Nanobody design against a NifU family protein

The target is a NifU family protein, possibly a single domain of it. The site lies mostly on its beta strands, where hydrophobic side chains sit among charged ones. All structures here come from a model, and effects on binding are predicted by scoring those interfaces, not measured.

Target sequence: MPQKAGDNREILKTVLKGIEKFNDLRAPEARAQLVEFREGKILVRFSGQMCFSCGVFDYFEDLLYEIRDLGIKVEIKDFRRESEDCYLVLYKI

Starting nanobody (VHH) sequence: QVKLQESGGGLVQPGGSLRLSCASSVPLSKLDLLGWYRQAPGKQRELVAGISSQGNTFYADSVKGRFTISRDDAKNTVFLQMNSLTTEDTAVYYCNALDIRGLRFSGYWGQGTQVTVSS

A model of the two together, with the target as the first chain:
């Protein structure tokens, strides 16, 4: 299905809103930052005290549910620890 | 195989500047995320700066306003301009590239370049 540039921009706005809500709710222990959005792939950088916890995946899921609550069906596809205080997470629409 | 080669490190006095370069063996357009990390003696490796394929940049809090990451796709090169250097910036600086293949991360590292800030 071809997708108009306007649809991608509306999806991007919604993803950014989800990230903003996540950051508001999880500060100061967690911060999420959009790294890249293209072709249904959403790359997010997580940082903060969350990176040293046993429950780090729960933070990735918290953002997942914020975005789903806004109406975008997403999945976590991969994640990795990039540095001591940083995770990268790949979400897919 | 992505190969990354850093250059531009050296000895500099506090308050000085350096520009690091990272040459890629592949076009930068084939890489999803490019970045600089550093490791000081006795410390863990930490993110310094990153730049996405769409031009989004991000920086460690400790270097914001002093360091600038950039890319030159025609030269397959990523740069780190480091201004207002202090002794706390002394470290080996590593270039890193990341691509996403089959919805999985693949990462590549350079060998590093030493930056020493000393009076």
């Amino acid at each position: 299905m071809p997708q108009k540039a306007g649809d991608n921009r509306e999806i991007l706005k919604t993803v950014l809103k989800g990230i903003e809500k996540f950051n508001d709710l999880r500060a100061p222990e967690a911060r999420a930052q959009l790294v890249e959005f293209r072709e249904g792939k959403i790359l997010v950088r997580f940082s903060g005290q969350m990176c040293f916890s046993c429950g780090v995946f729960d933070y990735f899921e918290d953002l997942l549910y914020e975005i789903r609550d806004l109406g975008i069906k997403v999945e976590i596809k991969d994640f990795r620890r990039e540095s001591e205080d940083c995770y990268l997470v790949l979400y897919k629409i | 195989q992505v190969k990354l080669q850093e250059s531009g490190g050296g000895l500099v006095q506090p308050g000085g500047s350096l520009r690091l370069s990272c040459a890629s063996s592949v076009p930068l357009s084939k890489l999803d995320l490019l970045g600089w990390y550093r490791q000081a003696p006795g410390k863990q490796r930490e993110l310094v700066a990153g730049i996405s394929s769409q031009g989004n940049t991000f920086y460690a809090d400790s270097v914001k306003g002093r360091f600038t990451i950039s890319r030159d796709d025609a030269k397959n090169t990523v740069f780190l301009q480091m201004n207002s250097l202090t002794t706390e910036d002394t470290a080996v600086y590593y270039c890193n590239a990341l691509d996403i293949r089959g919805l999985r991360f693949s990462g590549y590292w350079g060998q590093g370049t030493q930056v020493t800030v000393s009076s």

Numbering is sequential along each chain and follows no antibody scheme. The target site includes hydrophobic V35, L43, L88 and L90, basic R38, K41, R45 and R80, and acidic E36, D78 and E82. The binder meets it with its three variable loops, CDR1 to CDR3, and part of its framework. Each trial changes the binder, starting from the best design so far, called the incumbent.

Trial 1 makes F105E in CDR3, and the design ranks far lower. The phenylalanine rests against target L43, D78, F79, R80, L88, V89 and L90, and its backbone hydrogen-bonds to D78. The variant has no reliable placement, probably because a carboxylate is costly to bury among so many nonpolar groups. The starting design remains the incumbent.

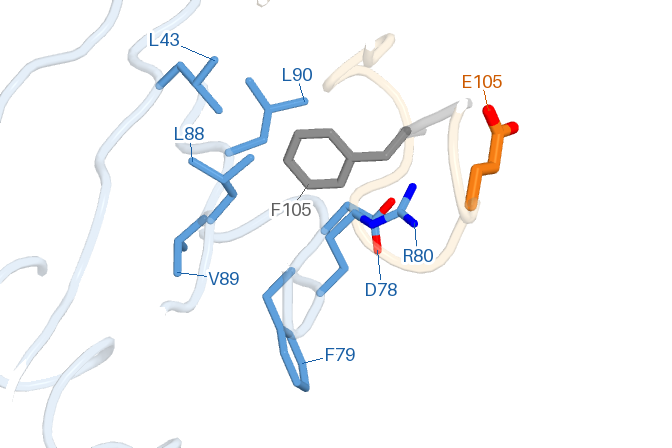
F105E is overlaid on the earlier pose near target L43, D78, R80, L88 and L90, with the old side chain gray, the new one orange and target residues blue. Here and below, any dashes link polar atoms that lie close in one sampled model; the description keeps to bonds found in a majority of the models.

Trial 2 combines L98K+F105I in CDR3, and predicted binding is far weaker. Binder L98 lies against target R80, so lysine could bring like charges together, while isoleucine removes the broad ring at 105. The complex is too uncertain to show which matters more, and neither change is kept.

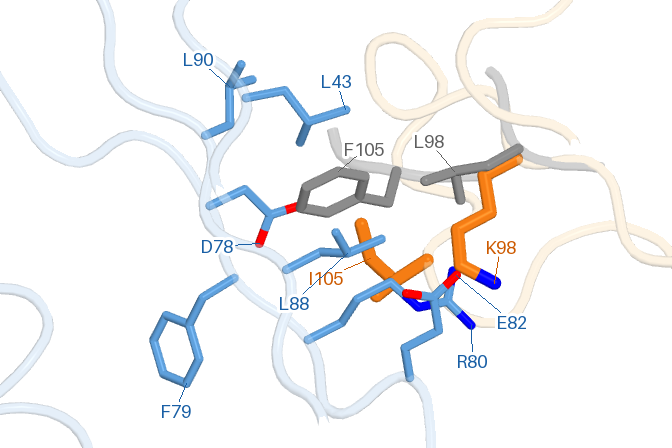
L98K+F105I is overlaid on the earlier pose near target L43, R80, E82 and L88.

Trial 3 tries F105W, which ranks about the same. Tryptophan keeps contact with target L43, D78, R80 and L88 and hydrogen-bonds to D78, but gives up F79, V89 and L90. Elsewhere, binder S29, N56 and I100 gain hydrogen bonds while other contacts disappear. Gains and losses may roughly cancel, and the incumbent keeps F105.

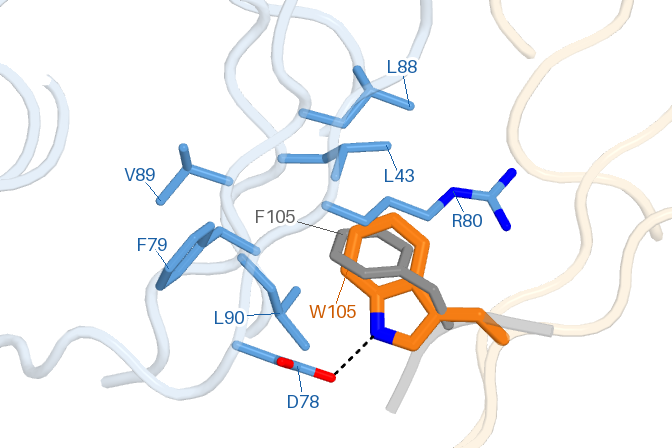
F105W is shown among target L43, D78, F79, R80, L88 and L90.

Trial 4 pairs F58L+R104F, in CDR2 and CDR3, and is inferior by the score. In the incumbent, F58 lies across target Q33, V35 and R45, whereas R104 only grazes target D78. Either the lost ring or the lost positive charge could matter, but the variant gives no dependable structure to decide between them. Both changes are dropped.

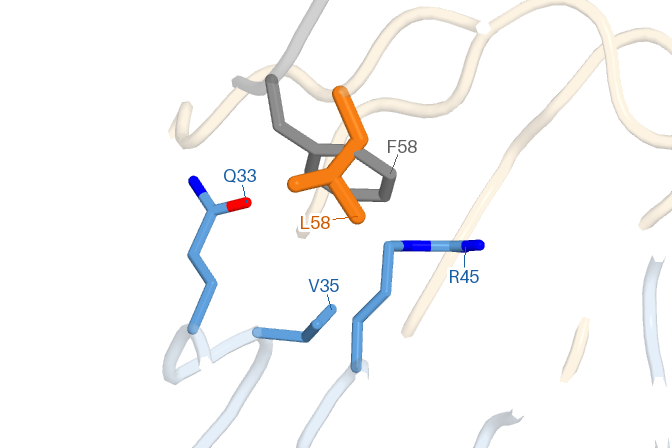
F58L is shown beside target Q33, V35 and R45.

Trial 5 makes L98I in CDR3, and the design ranks higher. Leucine leans on target R80, while isoleucine makes only light contact with target L88. The contacts do not explain the gain, though branching closer to the backbone might favor the local conformation at the base of the loop. L98I joins the incumbent.

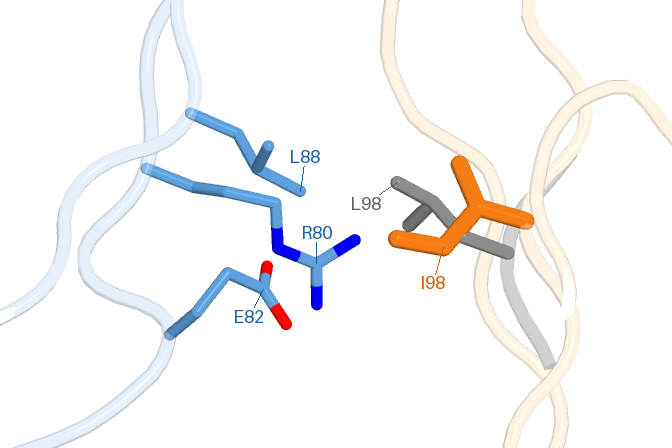
L98I is shown with target R80, E82 and L88.

Trial 6 repeats F105E on the new incumbent, and predicted binding is far weaker. The ring still occupies the patch around target L43, L88 and L90, and the glutamate variant again cannot be placed with confidence. The likely mismatch between a charge and this patch persists, so F105 stays.

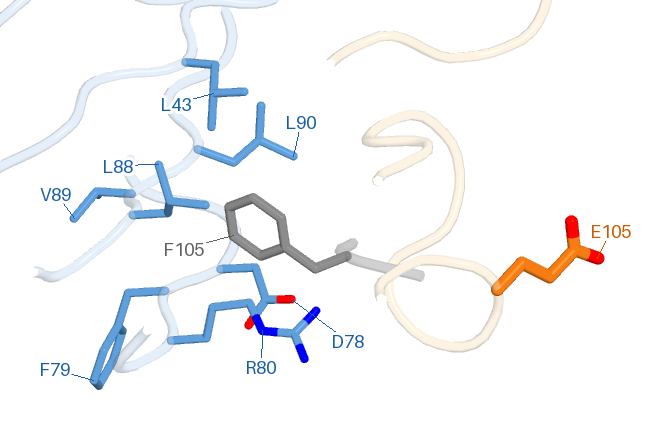
F105E is overlaid on the earlier pose among target L43, F79, L88, V89 and L90.

Trial 7 introduces S53A+I98Y, in CDR2 and CDR3, and ranks far lower. Binder S53 hydrogen-bonds to target E36 through both backbone and hydroxyl, and alanine lacks the hydroxyl. Tyrosine adds considerable bulk where I98 just brushes target L88. Either could be responsible, since the variant's pose is unresolved. The incumbent stands.

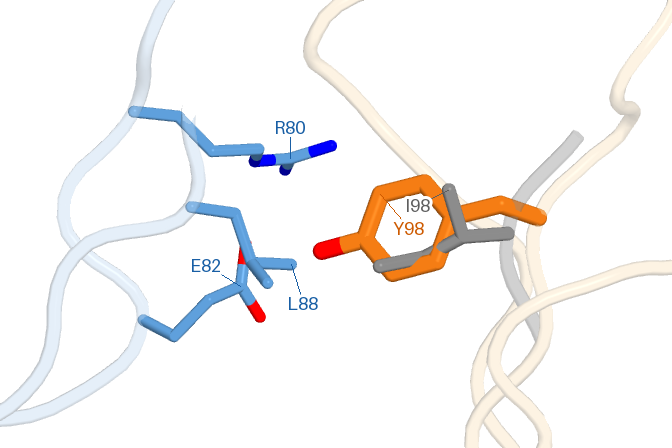
I98Y is overlaid on the earlier pose beside target R80, E82 and L88.

In trial 8, L33V+N56M alters CDR1 and CDR2, and the modelled interface deteriorates. Binder L33 reaches target V35 and L88, but the shorter valine reaches only V35. Methionine settles against target L34, where asparagine had only skimmed L34 and V35. Binder G102 gains a backbone hydrogen bond to target K41, yet binder Q54, L103 and F105 each lose some packing, which may outweigh it. The pair is discarded.

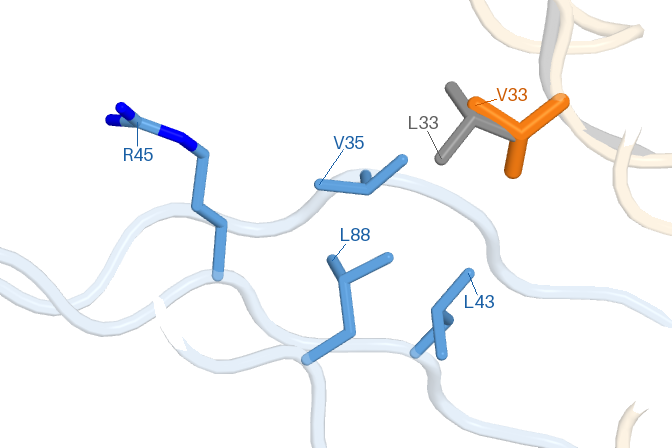
L33V is shown with target V35, L43, R45 and L88.

Trial 9 makes Q54N+L103V, in CDR2 and CDR3, and is far inferior by the score. Binder Q54 lies against target E36 and hydrogen-bonds to the backbone of F37, while binder L103 rests on target K41 and K92. Both replacements preserve the chemistry but are a carbon shorter, so lost reach is plausible, although no trustworthy pose confirms it. Neither is kept.

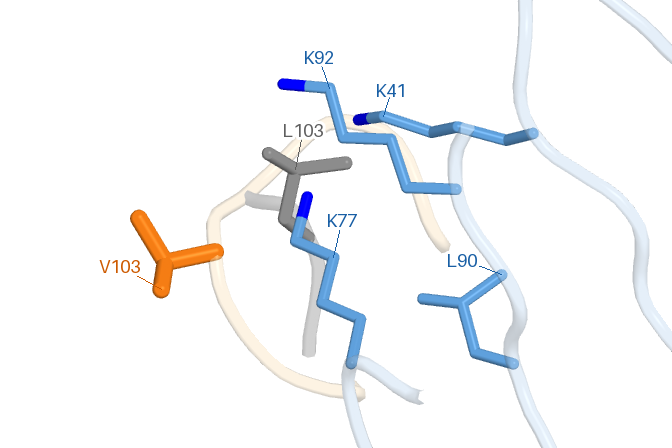
L103V is shown near target K41, K77, L90 and K92.

Trial 10 puts I98F+L103F into CDR3, and the design ranks far lower. Rings replace aliphatic side chains next to target L88 and target K41 and K92, respectively, and the binding geometry becomes uncertain. Together with trial 7, this suggests little room for an aromatic at 98, but neither trial isolates that change. The incumbent is unchanged.

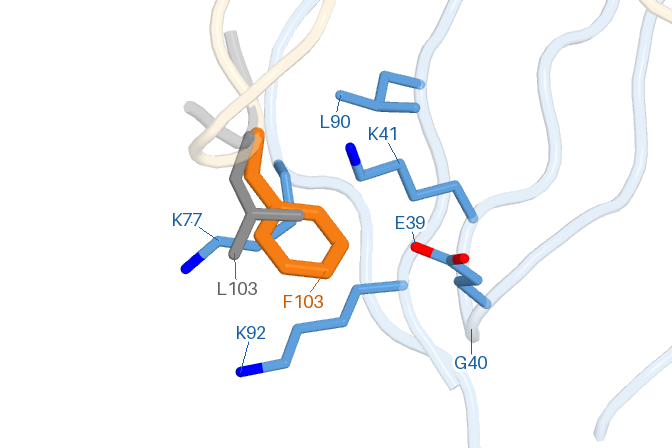
L103F is shown near target E39, K41, K77 and K92.

Trial 11 brings Q54R+I100L, in CDR2 and CDR3, and predicted binding is stronger. Arginine gives up glutamine's hydrogen bond to the target F37 backbone and lies along E36 and F37. Its charge may suit E36, though no salt bridge appears. At 100, contact shifts from target K41 and L90 to L43 and L90, a more hydrophobic setting. Binder S29 and N56 also gain hydrogen bonds to target R38 and L34, while binder Y37 loses packing against target E82. The two contributions cannot be separated, and both changes enter the incumbent.

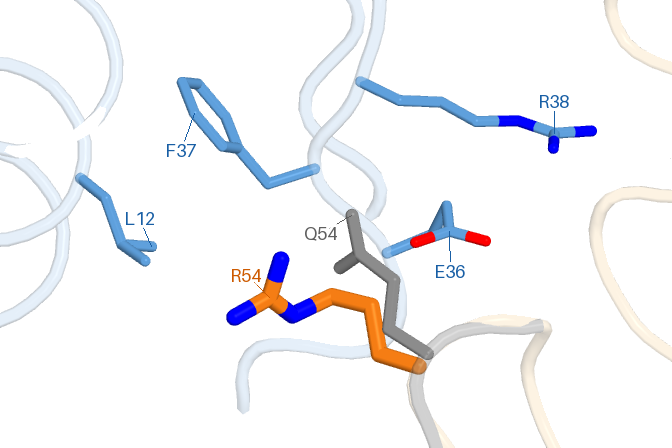
Q54R is shown with target L12, E36, F37 and R38.

Trial 12 tests F58L+F105I, which ranks lower. Leucine at 58 still meets target V35 and R45. Isoleucine at 105 keeps much of the ring's footprint and adds a backbone hydrogen bond to target R80, but no longer reaches L43 or V89. In the binder framework, Y37 gains contacts with target R80 and E82 as L47 loses E82. The smaller side chains probably fill the interface less well, and both phenylalanines stay.

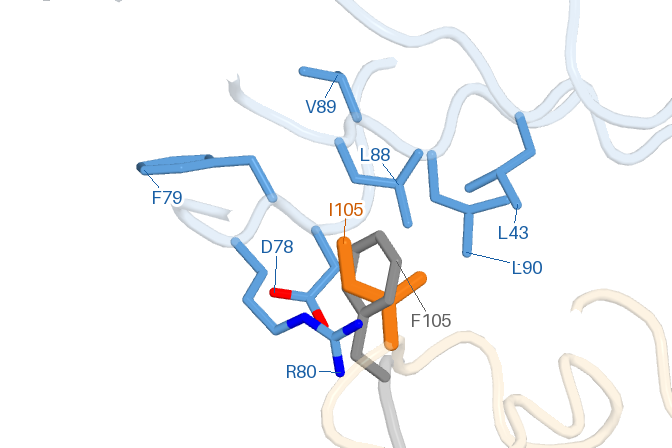
F105I is shown among target L43, D78, R80, L88 and V89.

With D32Q in CDR1, trial 13 gives far weaker predicted binding. In the incumbent, D32 sits near the like charge of target E36 but forms salt bridges with target R38 and K41. Neutral glutamine cannot form these, and the variant finds no convincing pose. The bridges seem to be worth more than relief from the repulsion, and D32 is retained.

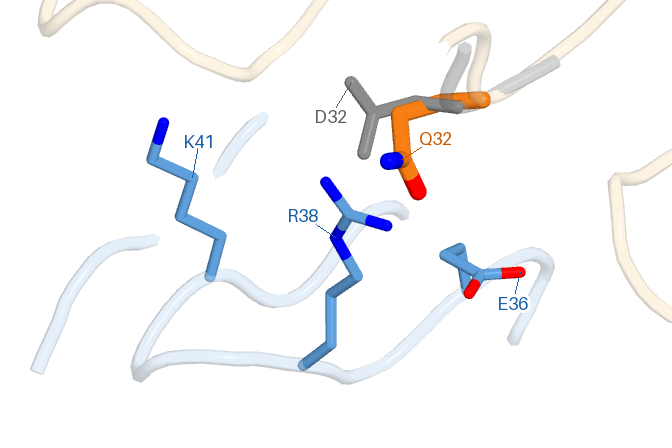
D32Q is shown with target E36, R38 and K41.

Trial 14 makes S29T+L103Y, in CDR1 and CDR3, and is inferior by the score. Threonine preserves the backbone hydrogen bond to target R38. Tyrosine keeps leucine's contacts with target K41 and K92, adds K77 and hydrogen-bonds to the E39 backbone, while binder F105 loses target V89. These contacts do not clearly explain the decline. Neither change is carried forward.

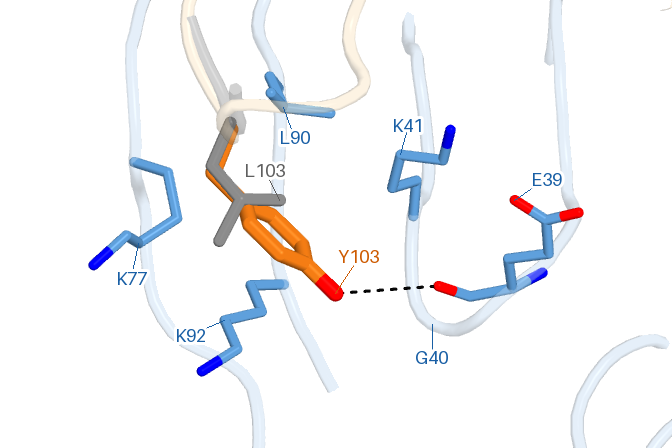
L103Y is shown beside target E39, K41, K77 and K92.

Trial 15 returns to F105W, and the design ranks far lower. Phenylalanine holds its usual patch around target L43, L88 and L90, but the tryptophan variant has no credible placement. The same change is neutral in trial 3, so the background matters. Perhaps binder L100, which now touches target L43 as well as L90, leaves less room for a larger ring. F105 stays.

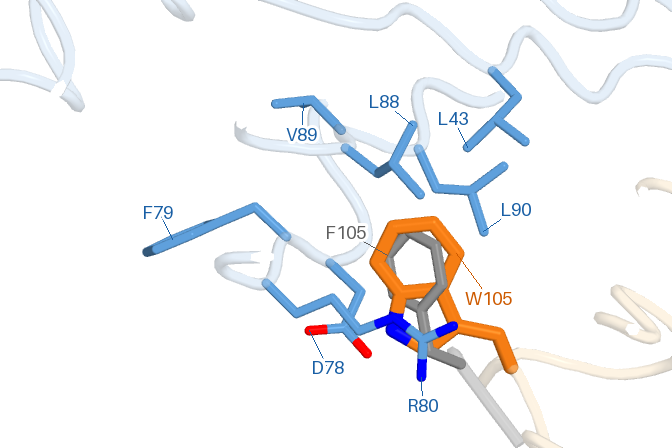
F105W is shown with target L43, D78, R80, L88 and L90.

In trial 16, N56V+G107D alters CDR2 and CDR3, and the modelled interface improves. Valine trades asparagine's hydrogen bonds to the backbone of target L34 and V35 for nonpolar contact with V35. Aspartate forms a salt bridge with target R80, where glycine had no lasting contact. Each new side chain suits its partner, so either or both may supply the gain. The pair joins the incumbent.

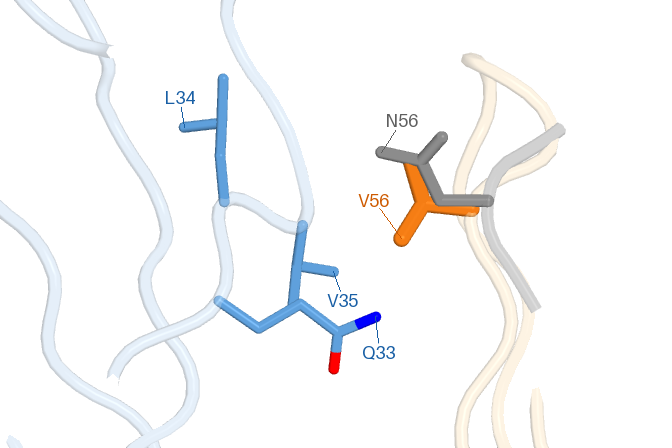
N56V is shown beside target Q33, L34 and V35.

Trial 17 makes L33G in CDR1, and predicted binding is weaker. Leucine now rests on target L43, whereas glycine makes no persistent contact. Binder V56 and F58 also lose their hold on target V35, which suggests that L33 supports the neighboring CDR2 packing. The incumbent keeps its leucine.

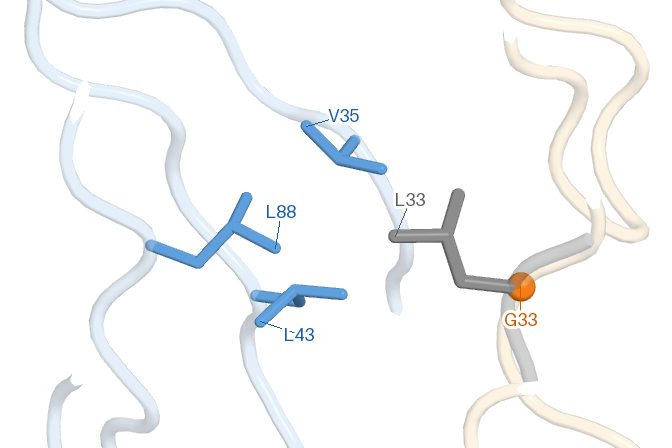
L33G is shown with target V35, L43 and L88.

Trial 18 tries D32L, which ranks lower. Leucine lies against target E36 and L43, removing the like-charge pairing but also the salt bridges to R38 and K41. Binder L100 and L103 lose contact with target L43 and K41, respectively. The new packing apparently does not repay these losses, and the change is dropped.

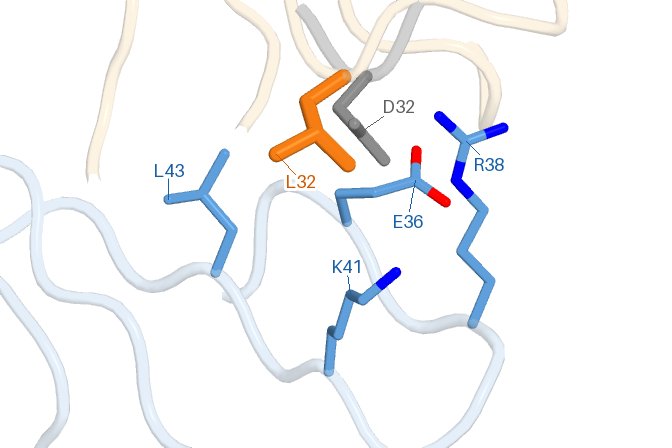
D32L is shown among target E36, R38, K41 and L43.

Trial 19 tries D32V, and the modelled interface deteriorates sharply. Like leucine, valine touches target E36 and L43 and forfeits the salt bridges. In addition, binder L31 and S53 lose backbone hydrogen bonds to target R38 and E36, and binder L33 leaves target L43. Branching near the backbone may disturb the loop, adding to the cost of the missing charge. D32 stays.

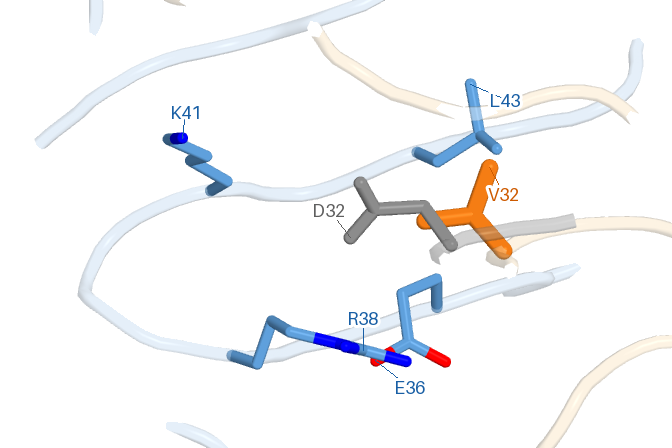
D32V is shown among target E36, R38, K41 and L43.

The best design overall is the incumbent from trial 16, carrying Q54R+N56V+L98I+I100L+G107D. It ranks far higher than the start, and its interface is predicted with confidence.

Final sequence: QVKLQESGGGLVQPGGSLRLSCASSVPLSKLDLLGWYRQAPGKQRELVAGISSRGVTFYADSVKGRFTISRDDAKNTVFLQMNSLTTEDTAVYYCNAIDLRGLRFSDYWGQGTQVTVSS

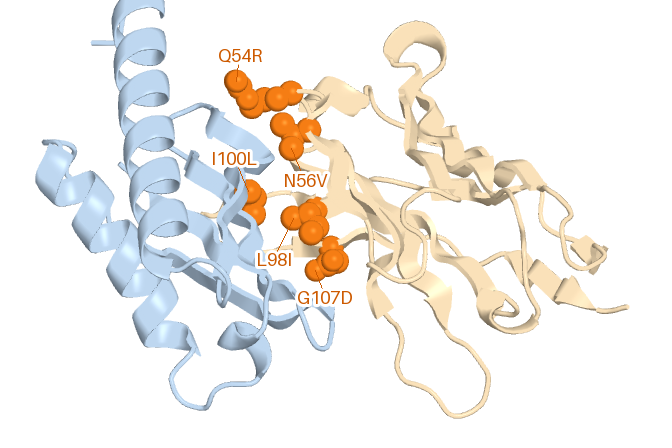
The whole final complex is shown with the target pale blue, the binder pale orange and the side chains that differ from the start as orange spheres.

Against this target, the predictions favor a closely fitted hydrophobic center with complementary charges around it. Binder position 105 anchors the center, and phenylalanine is the best side chain tried for the patch around target L43, L88 and L90. Leucines at binder 33 and 100 extend that coverage, and isoleucine is preferred to leucine at 98. In CDR2, V56 and F58 cover target V35, S52 and S53 hydrogen-bond to the target V35 backbone and E36, and R54 lies against E36. Binder L103 rests among target K41, K77 and K92.

For the basic residues, the predictions favor aspartate at binder 32, facing target R38 and K41, and the best design has another at 107, facing target R80. Support for R54, V56, L100 and D107 comes only from paired changes.

The predictions argue against glutamate at 105, a neutral side chain at 32 and removal of the side chain at 33, and tryptophan at 105 is at best neutral. With less certainty, because the changes come in pairs, they also disfavor aromatics at 98 or 103, smaller aliphatics at 58, 103 or 105, and loss of the hydroxyl at 53.